Minibinder design against a Verrucomicrobiota response regulator receiver

The chemical problem at this site was to cover a patch of methionine, leucine and phenylalanine side chains while accommodating the charged groups and exposed loop backbone around it. The target was a response regulator receiver from Verrucomicrobiota, possibly one domain of a larger protein, and the binder was a 64-residue minibinder that faced it with two helices. All structures and binding effects described here came from model predictions and are not experimental findings.

Target sequence: MAKILIADDEESVLEVVKRILAVDGHEVIEARDGEEAIRKIRTEKPAVALIDLFMPRKEGLETIMQLRKTCPELKIIAVSGGNPTHGMSFLEMATRLGAHRTMAKPFSMEDLRSTIAELLAEGA

Starting binder sequence: SLTPAEKPFRRELAEILEELIRQLKAVEDPEFKDKLIRMGRTVVKAMRAEGMDPPKIPEFEAFQ

Here is the predicted structure of the unmutated complex.
């Protein structure tokens, strides 16, 4: 059981993530944009953050790069609902710039829970 | 001066920008094009923060 932050401006995504992670007893901290995410990460110090790449105002990739510099112990999952194209995907770009894992929306309950469990075990 | 860890990050930014430029030239879907432009602006901003001098791509120049 750990503190998990989710940064996404879609209410339905926030609700789904909270429901899935409640099964394992995780505390979920919500943020609607990258600036709110950084503030809450600083104060709440979650073990894992899910960061949507395409939030309004502050881009998720910018948030990821900043967190890699300021919170190197934080495990980051980059999240996107975009379609893959040939060549490098947006999620692959996020991995190259600091995300530890990637996940496409919509979320599989099993994939989300297992990915978080893996990241928490790496932090131990 | 740059540390060894900073050189790989700067290389990744440059490679990603090249990929974004390539995809921007081929994109037809307006929603994907918007995502490419937003990502490109973020990468250019990050490159400038690293002291790099990225090429000037009109779509990737942000205005406030």
């Amino acid at each position: 059981m750990a503190k998990i932050l989710i940064a996404d401006d879609e209410e339905s995504v926030l609700e789904v993530v909270k429901r899935i992670l409640a099964v394992d007893g995780h505390e979920v901290i919500e943020a609607r944009d990258g600036e709110e995410a950084i503030r809450k990460i600083r104060t709440e110090k979650p073990a894992v953050a899910l960061i949507d790449l395409f939030m309004p105002r502050k881009e998720g990739l910018e948030t990821i790069m900043q967190l890699r510099k300021t919170c190197p112990e934080l495990k980051i999952i980059a999240v996107s609902g975009g379609n893959p194209t040939h060549g490098m995907s947006f999620l692959e770009m996020a991995t190259r710039l600091g995300a530890h894992r990637t996940m496409a929306k919509p979320f599989s309950m099993e994939d989300l829970r297992s990915t978080i469990a893996e990241l928490l075990a790496e932090g131990a | 001066s740059l540390t060894p860890a900073e050189k790989p990050f700067r290389r990744e930014l440059a490679e990603i920008l090249e990929e974004l430029i390539r995809q921007l030239k081929a994109v037809e879907d307006p929603e994907f094009k918007d995502k490419l432009i937003r990502m490109g602006r973020t990468v250019v901003k990050a490159m400038r923060a690293e002291g790099m001098d990225p090429p000037k791509i009109p779509e990737f120049e942000a205005f406030q």

Each candidate was a single mutation of the parent sequence, meaning the best design up to that point. The parent changed only where a mutation is said to have been carried forward.

Candidate 1. Predicted affinity after I16V stood level with that of the parent sequence. In the binder's first helix, I16 lay against target M93, R96 and L97. Valine, also branched and hydrophobic but one carbon smaller, reached all three, so the extra carbon appeared dispensable.

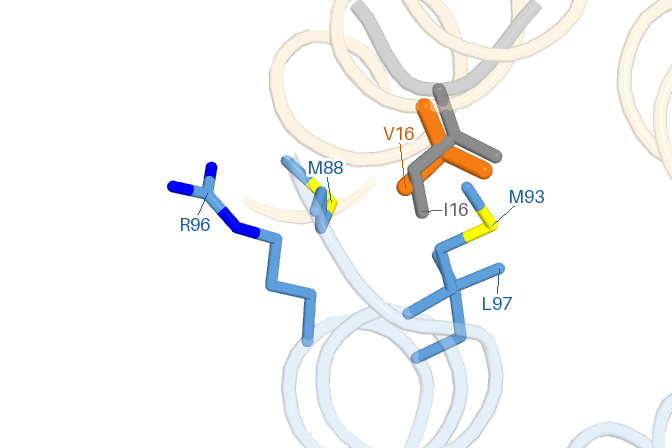
Close-up of I16V with target M88, M93, R96 and L97, showing the old side chain in gray, the new one in orange and target residues in blue. Each close-up shows one of several predicted models, with close polar atoms joined by dashes; the description keeps to bonds found in a majority of the models.

Candidate 2. With I16Y, the parent sequence was predicted to be by far the better binder. Where isoleucine had fitted against target M93, R96 and L97, tyrosine could not be placed with confidence. A large ring with a polar tip may have been too much for this space, although the uncertain structure left that unproven.

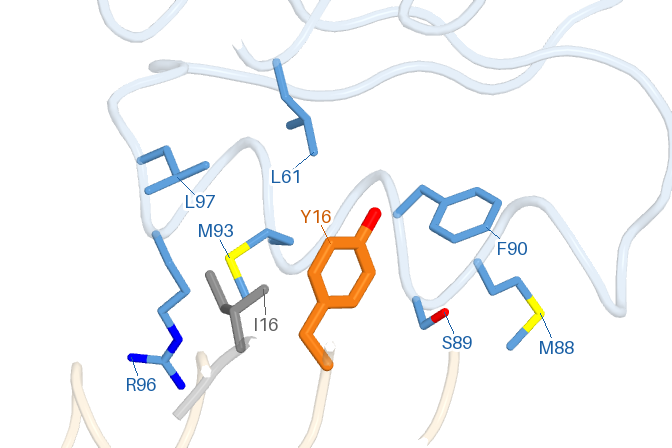
Close-up of I16Y with target residues including F90, M93, R96 and L97.

Candidate 3. Introducing T42S into the binder kept its predicted affinity about the same. T42, in the second helix, rested on target L61 and E62, whereas serine only grazed E59, E62 and M65. The packing supplied by the threonine methyl group apparently mattered little.

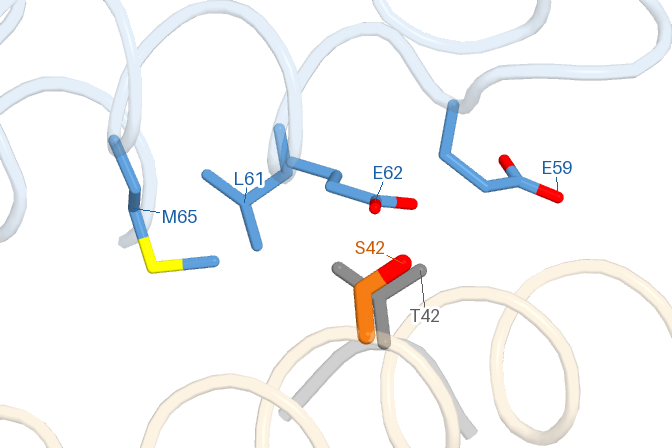
Close-up of T42S with target E59, L61, E62 and M65.

Candidate 4. Where M39L was made, computed affinity was preserved. M39, in the second helix, met the hydrophobic cluster of target F54, L61 and F90, and leucine met the same three residues. A nonpolar side chain of similar size seemed sufficient, with no need for methionine's sulfur or flexibility.

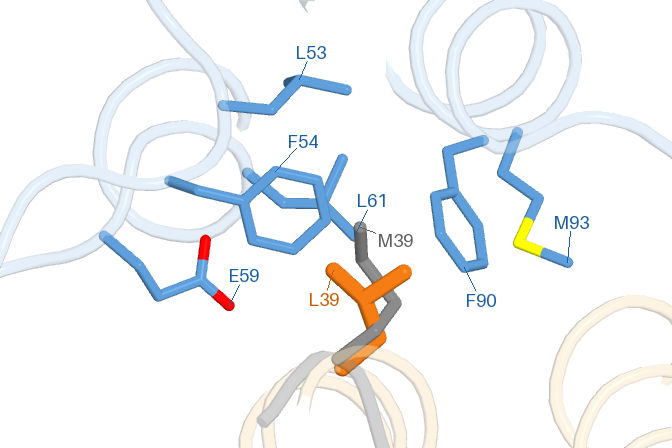
Close-up of M39L with target residues including F54, L61 and F90.

Candidate 5. Carrying T42Y, the binder was predicted to bind the target less readily. Tyrosine kept the contact with target E62 but exchanged L61 for E59. Binder R38 also lost its hydrogen bond to the target M55 backbone, and binder F32 lost touch with target N83. Since serine had been tolerated, the ring's bulk probably disturbed the seating of the second helix.

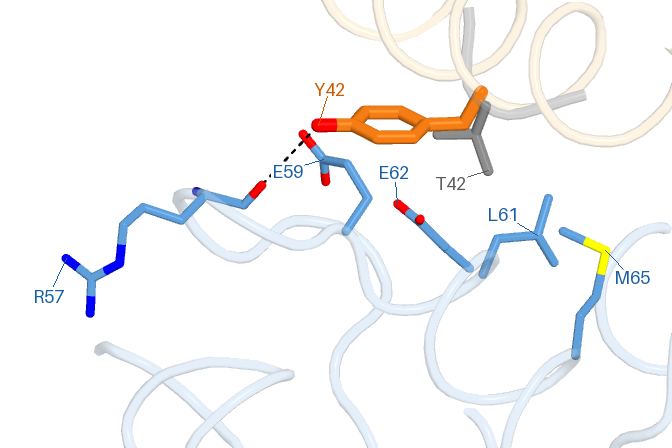
Close-up of T42Y with target residues including E59, L61 and E62.

Candidate 6. Bearing K35S, the binder was predicted to bind much less strongly. K35, in the second helix, lay across target F54 and F90, while serine reached only F54. Among other shifts, binder R38 lost both its packing against target F54 and its salt bridge to E59. Poorer coverage of the two aromatic rings may have contributed, and a new hydrogen bond from binder T42 to E59 did not compensate.

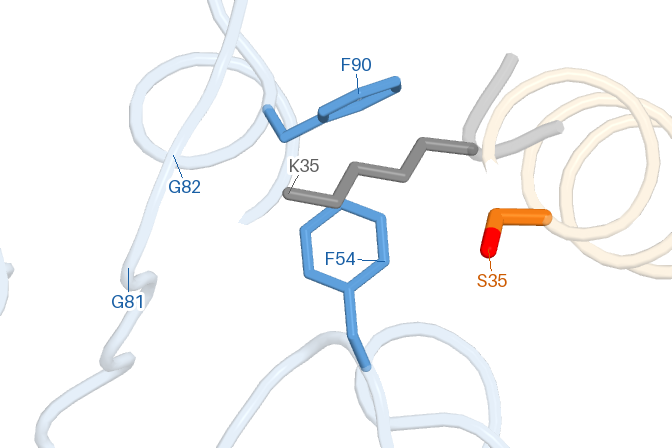
Close-up of K35S with target F54, G81, G82 and F90.

Candidate 7. Predicted affinity after L20F stood far below that of the parent sequence. L20, in the first helix, touched target M93, and phenylalanine added F90. On the other helix, however, binder R38 came away from target F54 and E59, breaking its salt bridge. The larger ring may have gained its extra contact by pushing the rest of the interface out of position.

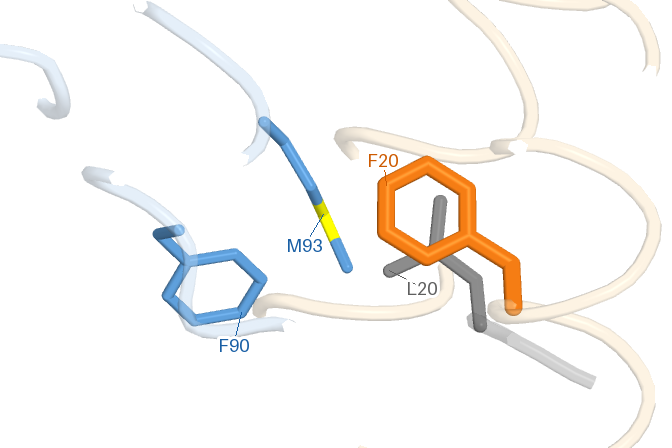
Close-up of L20F with target F90 and M93.

Candidate 8. With P8H, the parent sequence was outperformed in predicted binding, and the mutation was carried forward. Neither residue at this first-helix position made a steady contact with the target, so contacts did not explain the gain. Proline lacks a backbone amide hydrogen and constrains a helix, and its removal may have helped this segment adopt a suitable shape.

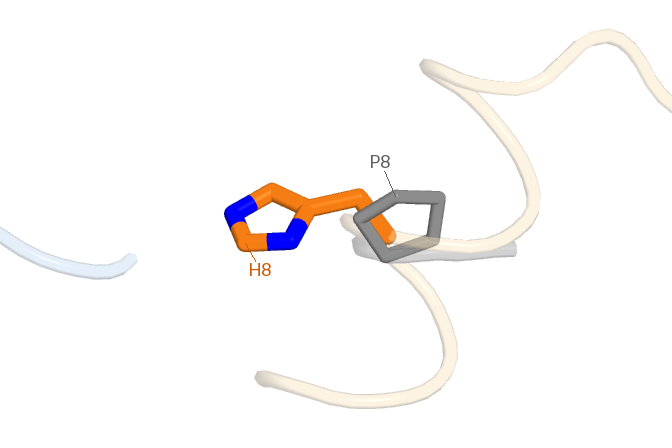
Close-up of P8H, with no target residue near enough to be drawn.

Candidate 9. Introducing F9M left predicted affinity essentially unchanged. F9, in the first helix, bridged target M65 and L97, and methionine retained only L97. An aromatic ring therefore seemed unnecessary when another sizeable hydrophobic side chain took its place.

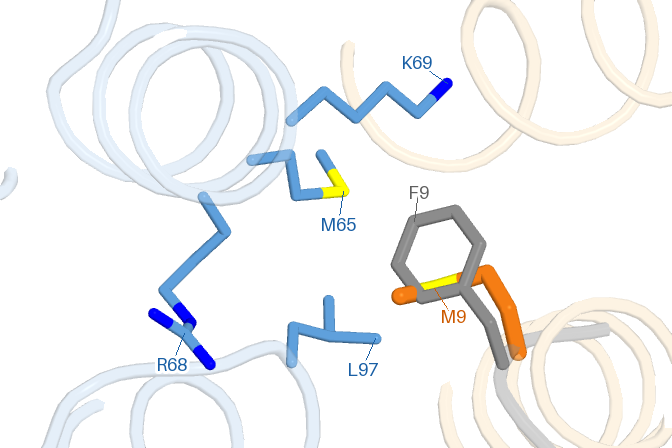
Close-up of F9M with target M65, R68, K69 and L97.

Candidate 10. Where L36Y was made, modelled affinity held steady. Leucine and tyrosine both lay against target F90 from the second helix, and binder F32 picked up a contact with target G82. This position evidently had room for a ring but drew no clear benefit from it.

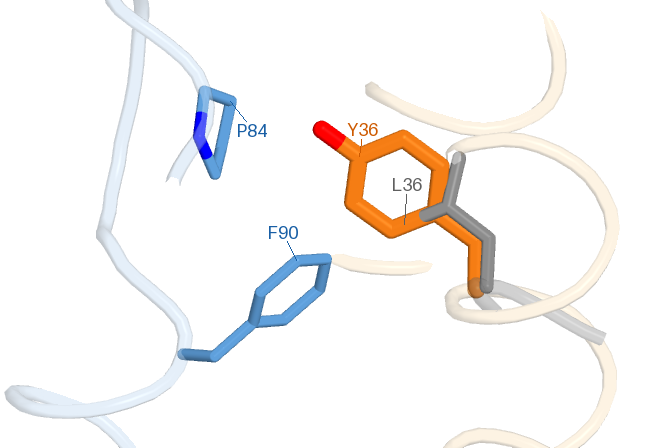
Close-up of L36Y with target P84 and F90.

Candidate 11. Carrying E15Q, the binder was expected to bind much as before. The salt bridge from E15, in the first helix, to target R96 became a hydrogen bond. A neutral polar partner appeared adequate, perhaps because binder E12 still supplied a negative charge to the same arginine.

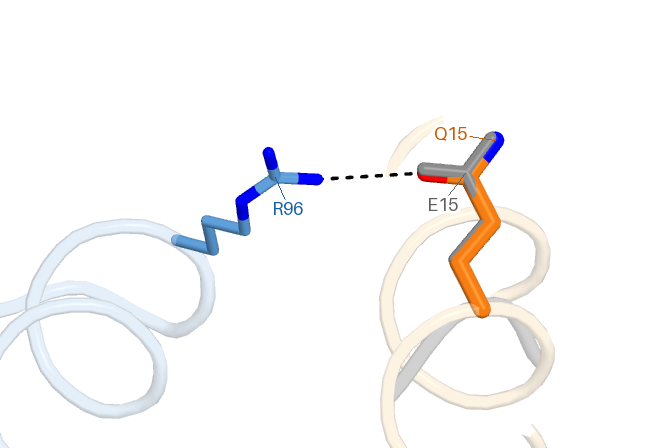
Close-up of E15Q with target R96.

Candidate 12. Bearing E50K, the binder was predicted to bind far less strongly. E50, in the second helix, had formed a salt bridge with target K69, while lysine found no steady partner. Binder F9 also lost target M65 and L97, and binder L13 lost L97, although a few contacts formed elsewhere. Placing a positive charge near K69 plausibly repelled this end of the binder.

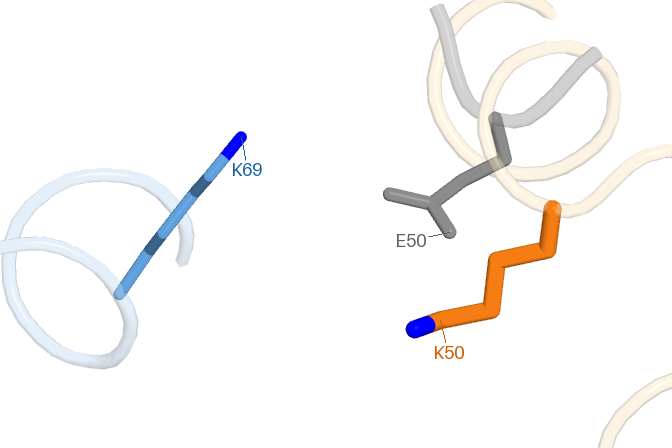
Close-up of E50K with target K69.

Candidate 13. Predicted affinity after E50S stood about level with that of the parent sequence. Serine also gave up the salt bridge to target K69, and at target E59 a hydrogen bond from binder T42 replaced the bridge from binder R38. Both bridges could thus be spared here, which suggested that the penalty for E50K came from the added positive charge.

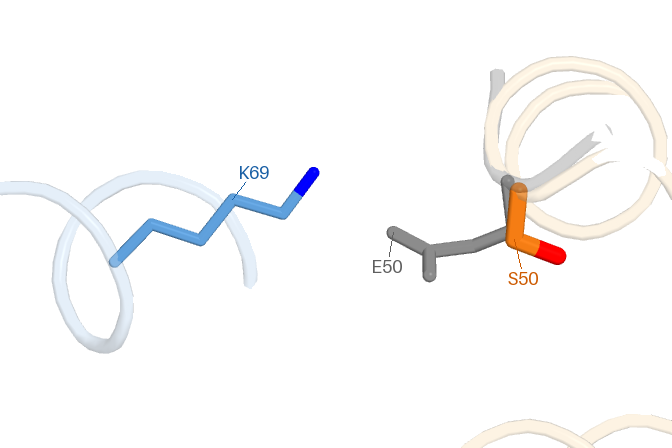
Close-up of E50S with target K69.

Candidate 14. With K35D, the parent sequence was matched in predicted binding. Aspartate kept lysine's contacts with target F54 and F90, and binder T42 gained a hydrogen bond to target E59. Neither positive charge nor a long side chain was therefore required. Contact with both rings, which serine had failed to maintain, was a likelier requirement.

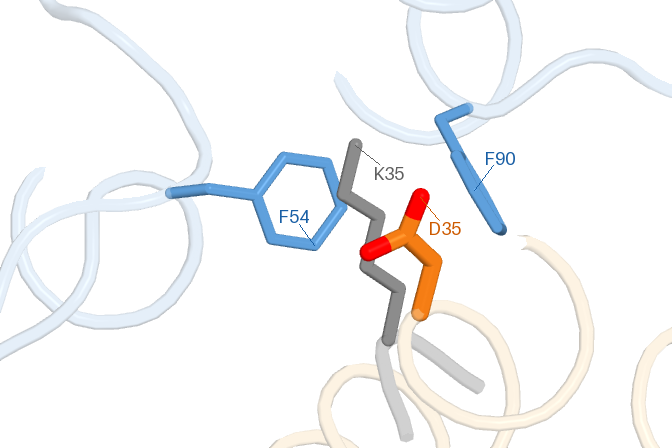
Close-up of K35D with target F54 and F90.

Candidate 15. Introducing V43E sharply lowered predicted affinity. V43, in the second helix, only brushed target L61, and glutamate brushed L61 and L97. These slight contacts did not account for so large a loss. A likely cause was the cost of stripping water from a carboxylate placed beside two leucines with no charged partner.

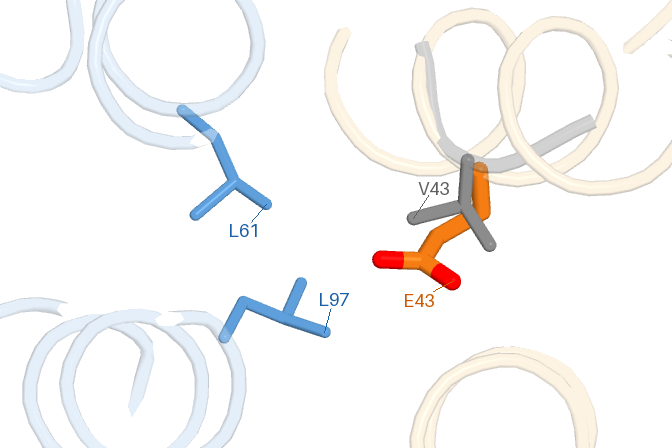
Close-up of V43E with target L61 and L97.

Candidate 16. Where F32L was made, predicted affinity climbed, and the mutation was carried forward alongside P8H. In the parent sequence as then modelled, F32 of the second helix rested only on target P84. Leucine touched both P84 and F90, although binder R38 lost its hydrogen bond to the target M55 backbone. The smaller, branched side chain may have fitted better between the target's loop and its aromatic ring.

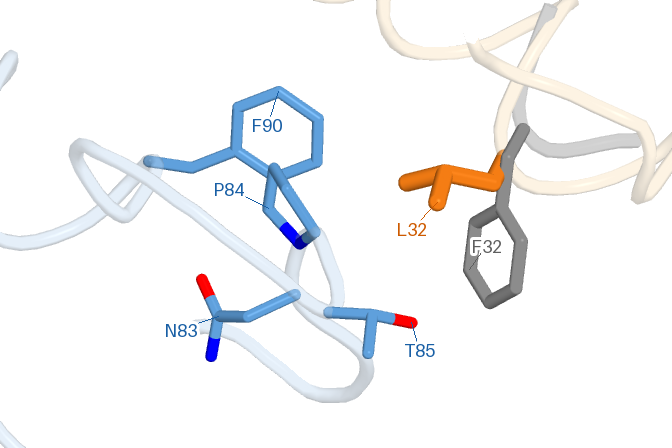
Close-up of F32L with target N83, P84, T85 and F90.

Candidate 17. Carrying L13A, the binder was predicted to bind about as readily as before. L13, in the first helix, pressed against target L97, which alanine scarcely reached. Binder H8 gained a hydrogen bond to the target R96 backbone. That bond may have offset the lost packing, or the leucine may have contributed little.

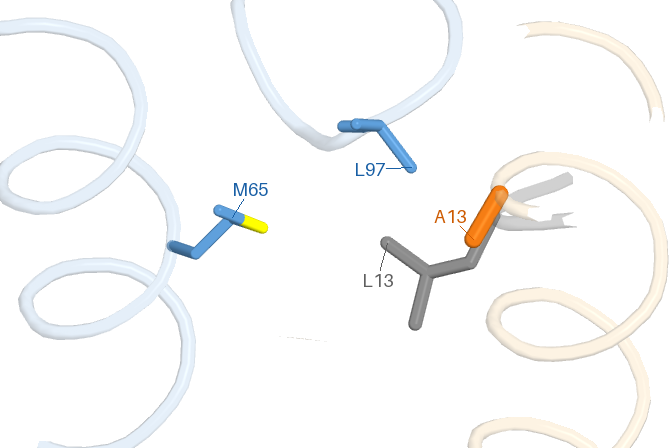
Close-up of L13A with target M65 and L97.

Candidate 18. Bearing E19V, the binder was predicted to bind less strongly. E19, in the first helix, both lay against target M88 and hydrogen bonded to its backbone. Valine kept the packing but had no polar side-chain atom for the bond, which probably left that part of the loop less well anchored.

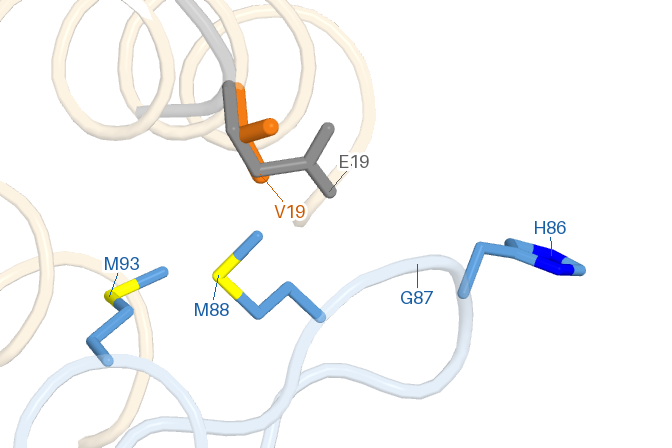
Close-up of E19V with target H86, G87, M88 and M93.

Candidate 19. Predicted affinity after Q23H stood below that of the parent sequence. Q23, in the first helix, touched target P84 and hydrogen bonded to the M88 backbone. Histidine instead bonded to the H86 backbone and leaned on M88. Binder E19 lost its hold on M88 and paired with target R96, while binder L32 and L36 gained M88 and L36 left F90. The new contacts apparently did not make up for losing both hydrogen bonds to the M88 backbone.

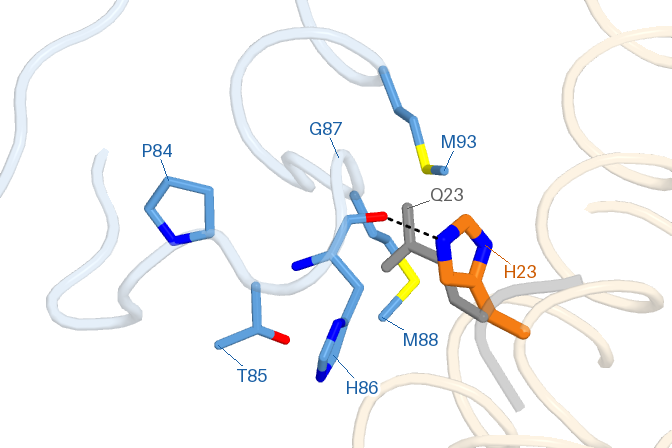
Close-up of Q23H with target residues including P84, H86 and M88.

The best design overall was candidate 16, which combined P8H and F32L. It was predicted to bind far better than the starting design, and its interface was modelled with confidence.

Final binder sequence: SLTPAEKHFRRELAEILEELIRQLKAVEDPELKDKLIRMGRTVVKAMRAEGMDPPKIPEFEAFQ

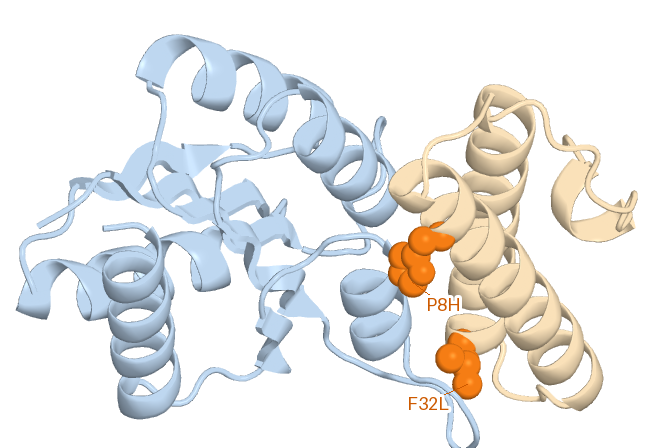
The whole final complex, with the target in pale blue, the binder in pale orange and the side chains that differ from the start as orange spheres.

For this target, the predictions favored moderately sized hydrophobic side chains over the patch formed by F54, L61, F90, M93 and L97. On the binder, that meant isoleucine or valine at 16, leucine at 20 and 32, methionine or leucine at 39, and valine at 43. They also favored a residue at 35 that touched both target F54 and F90, a small residue at 42, and histidine over proline at 8. The polar contacts that appeared most valuable were the hydrogen bonds from binder E19 and Q23 to the target M88 backbone.

Binder positions 9, 13 and 36 tolerated the substitutions tried, and the salt bridges from 15 and 50 could each be given up for a neutral polar residue. The predictions argued against aromatic rings at 16, 20 and 42, serine at 35, a negative charge at 43, a positive charge at 50 facing target K69, and changes at 19 or 23 that released the M88 backbone.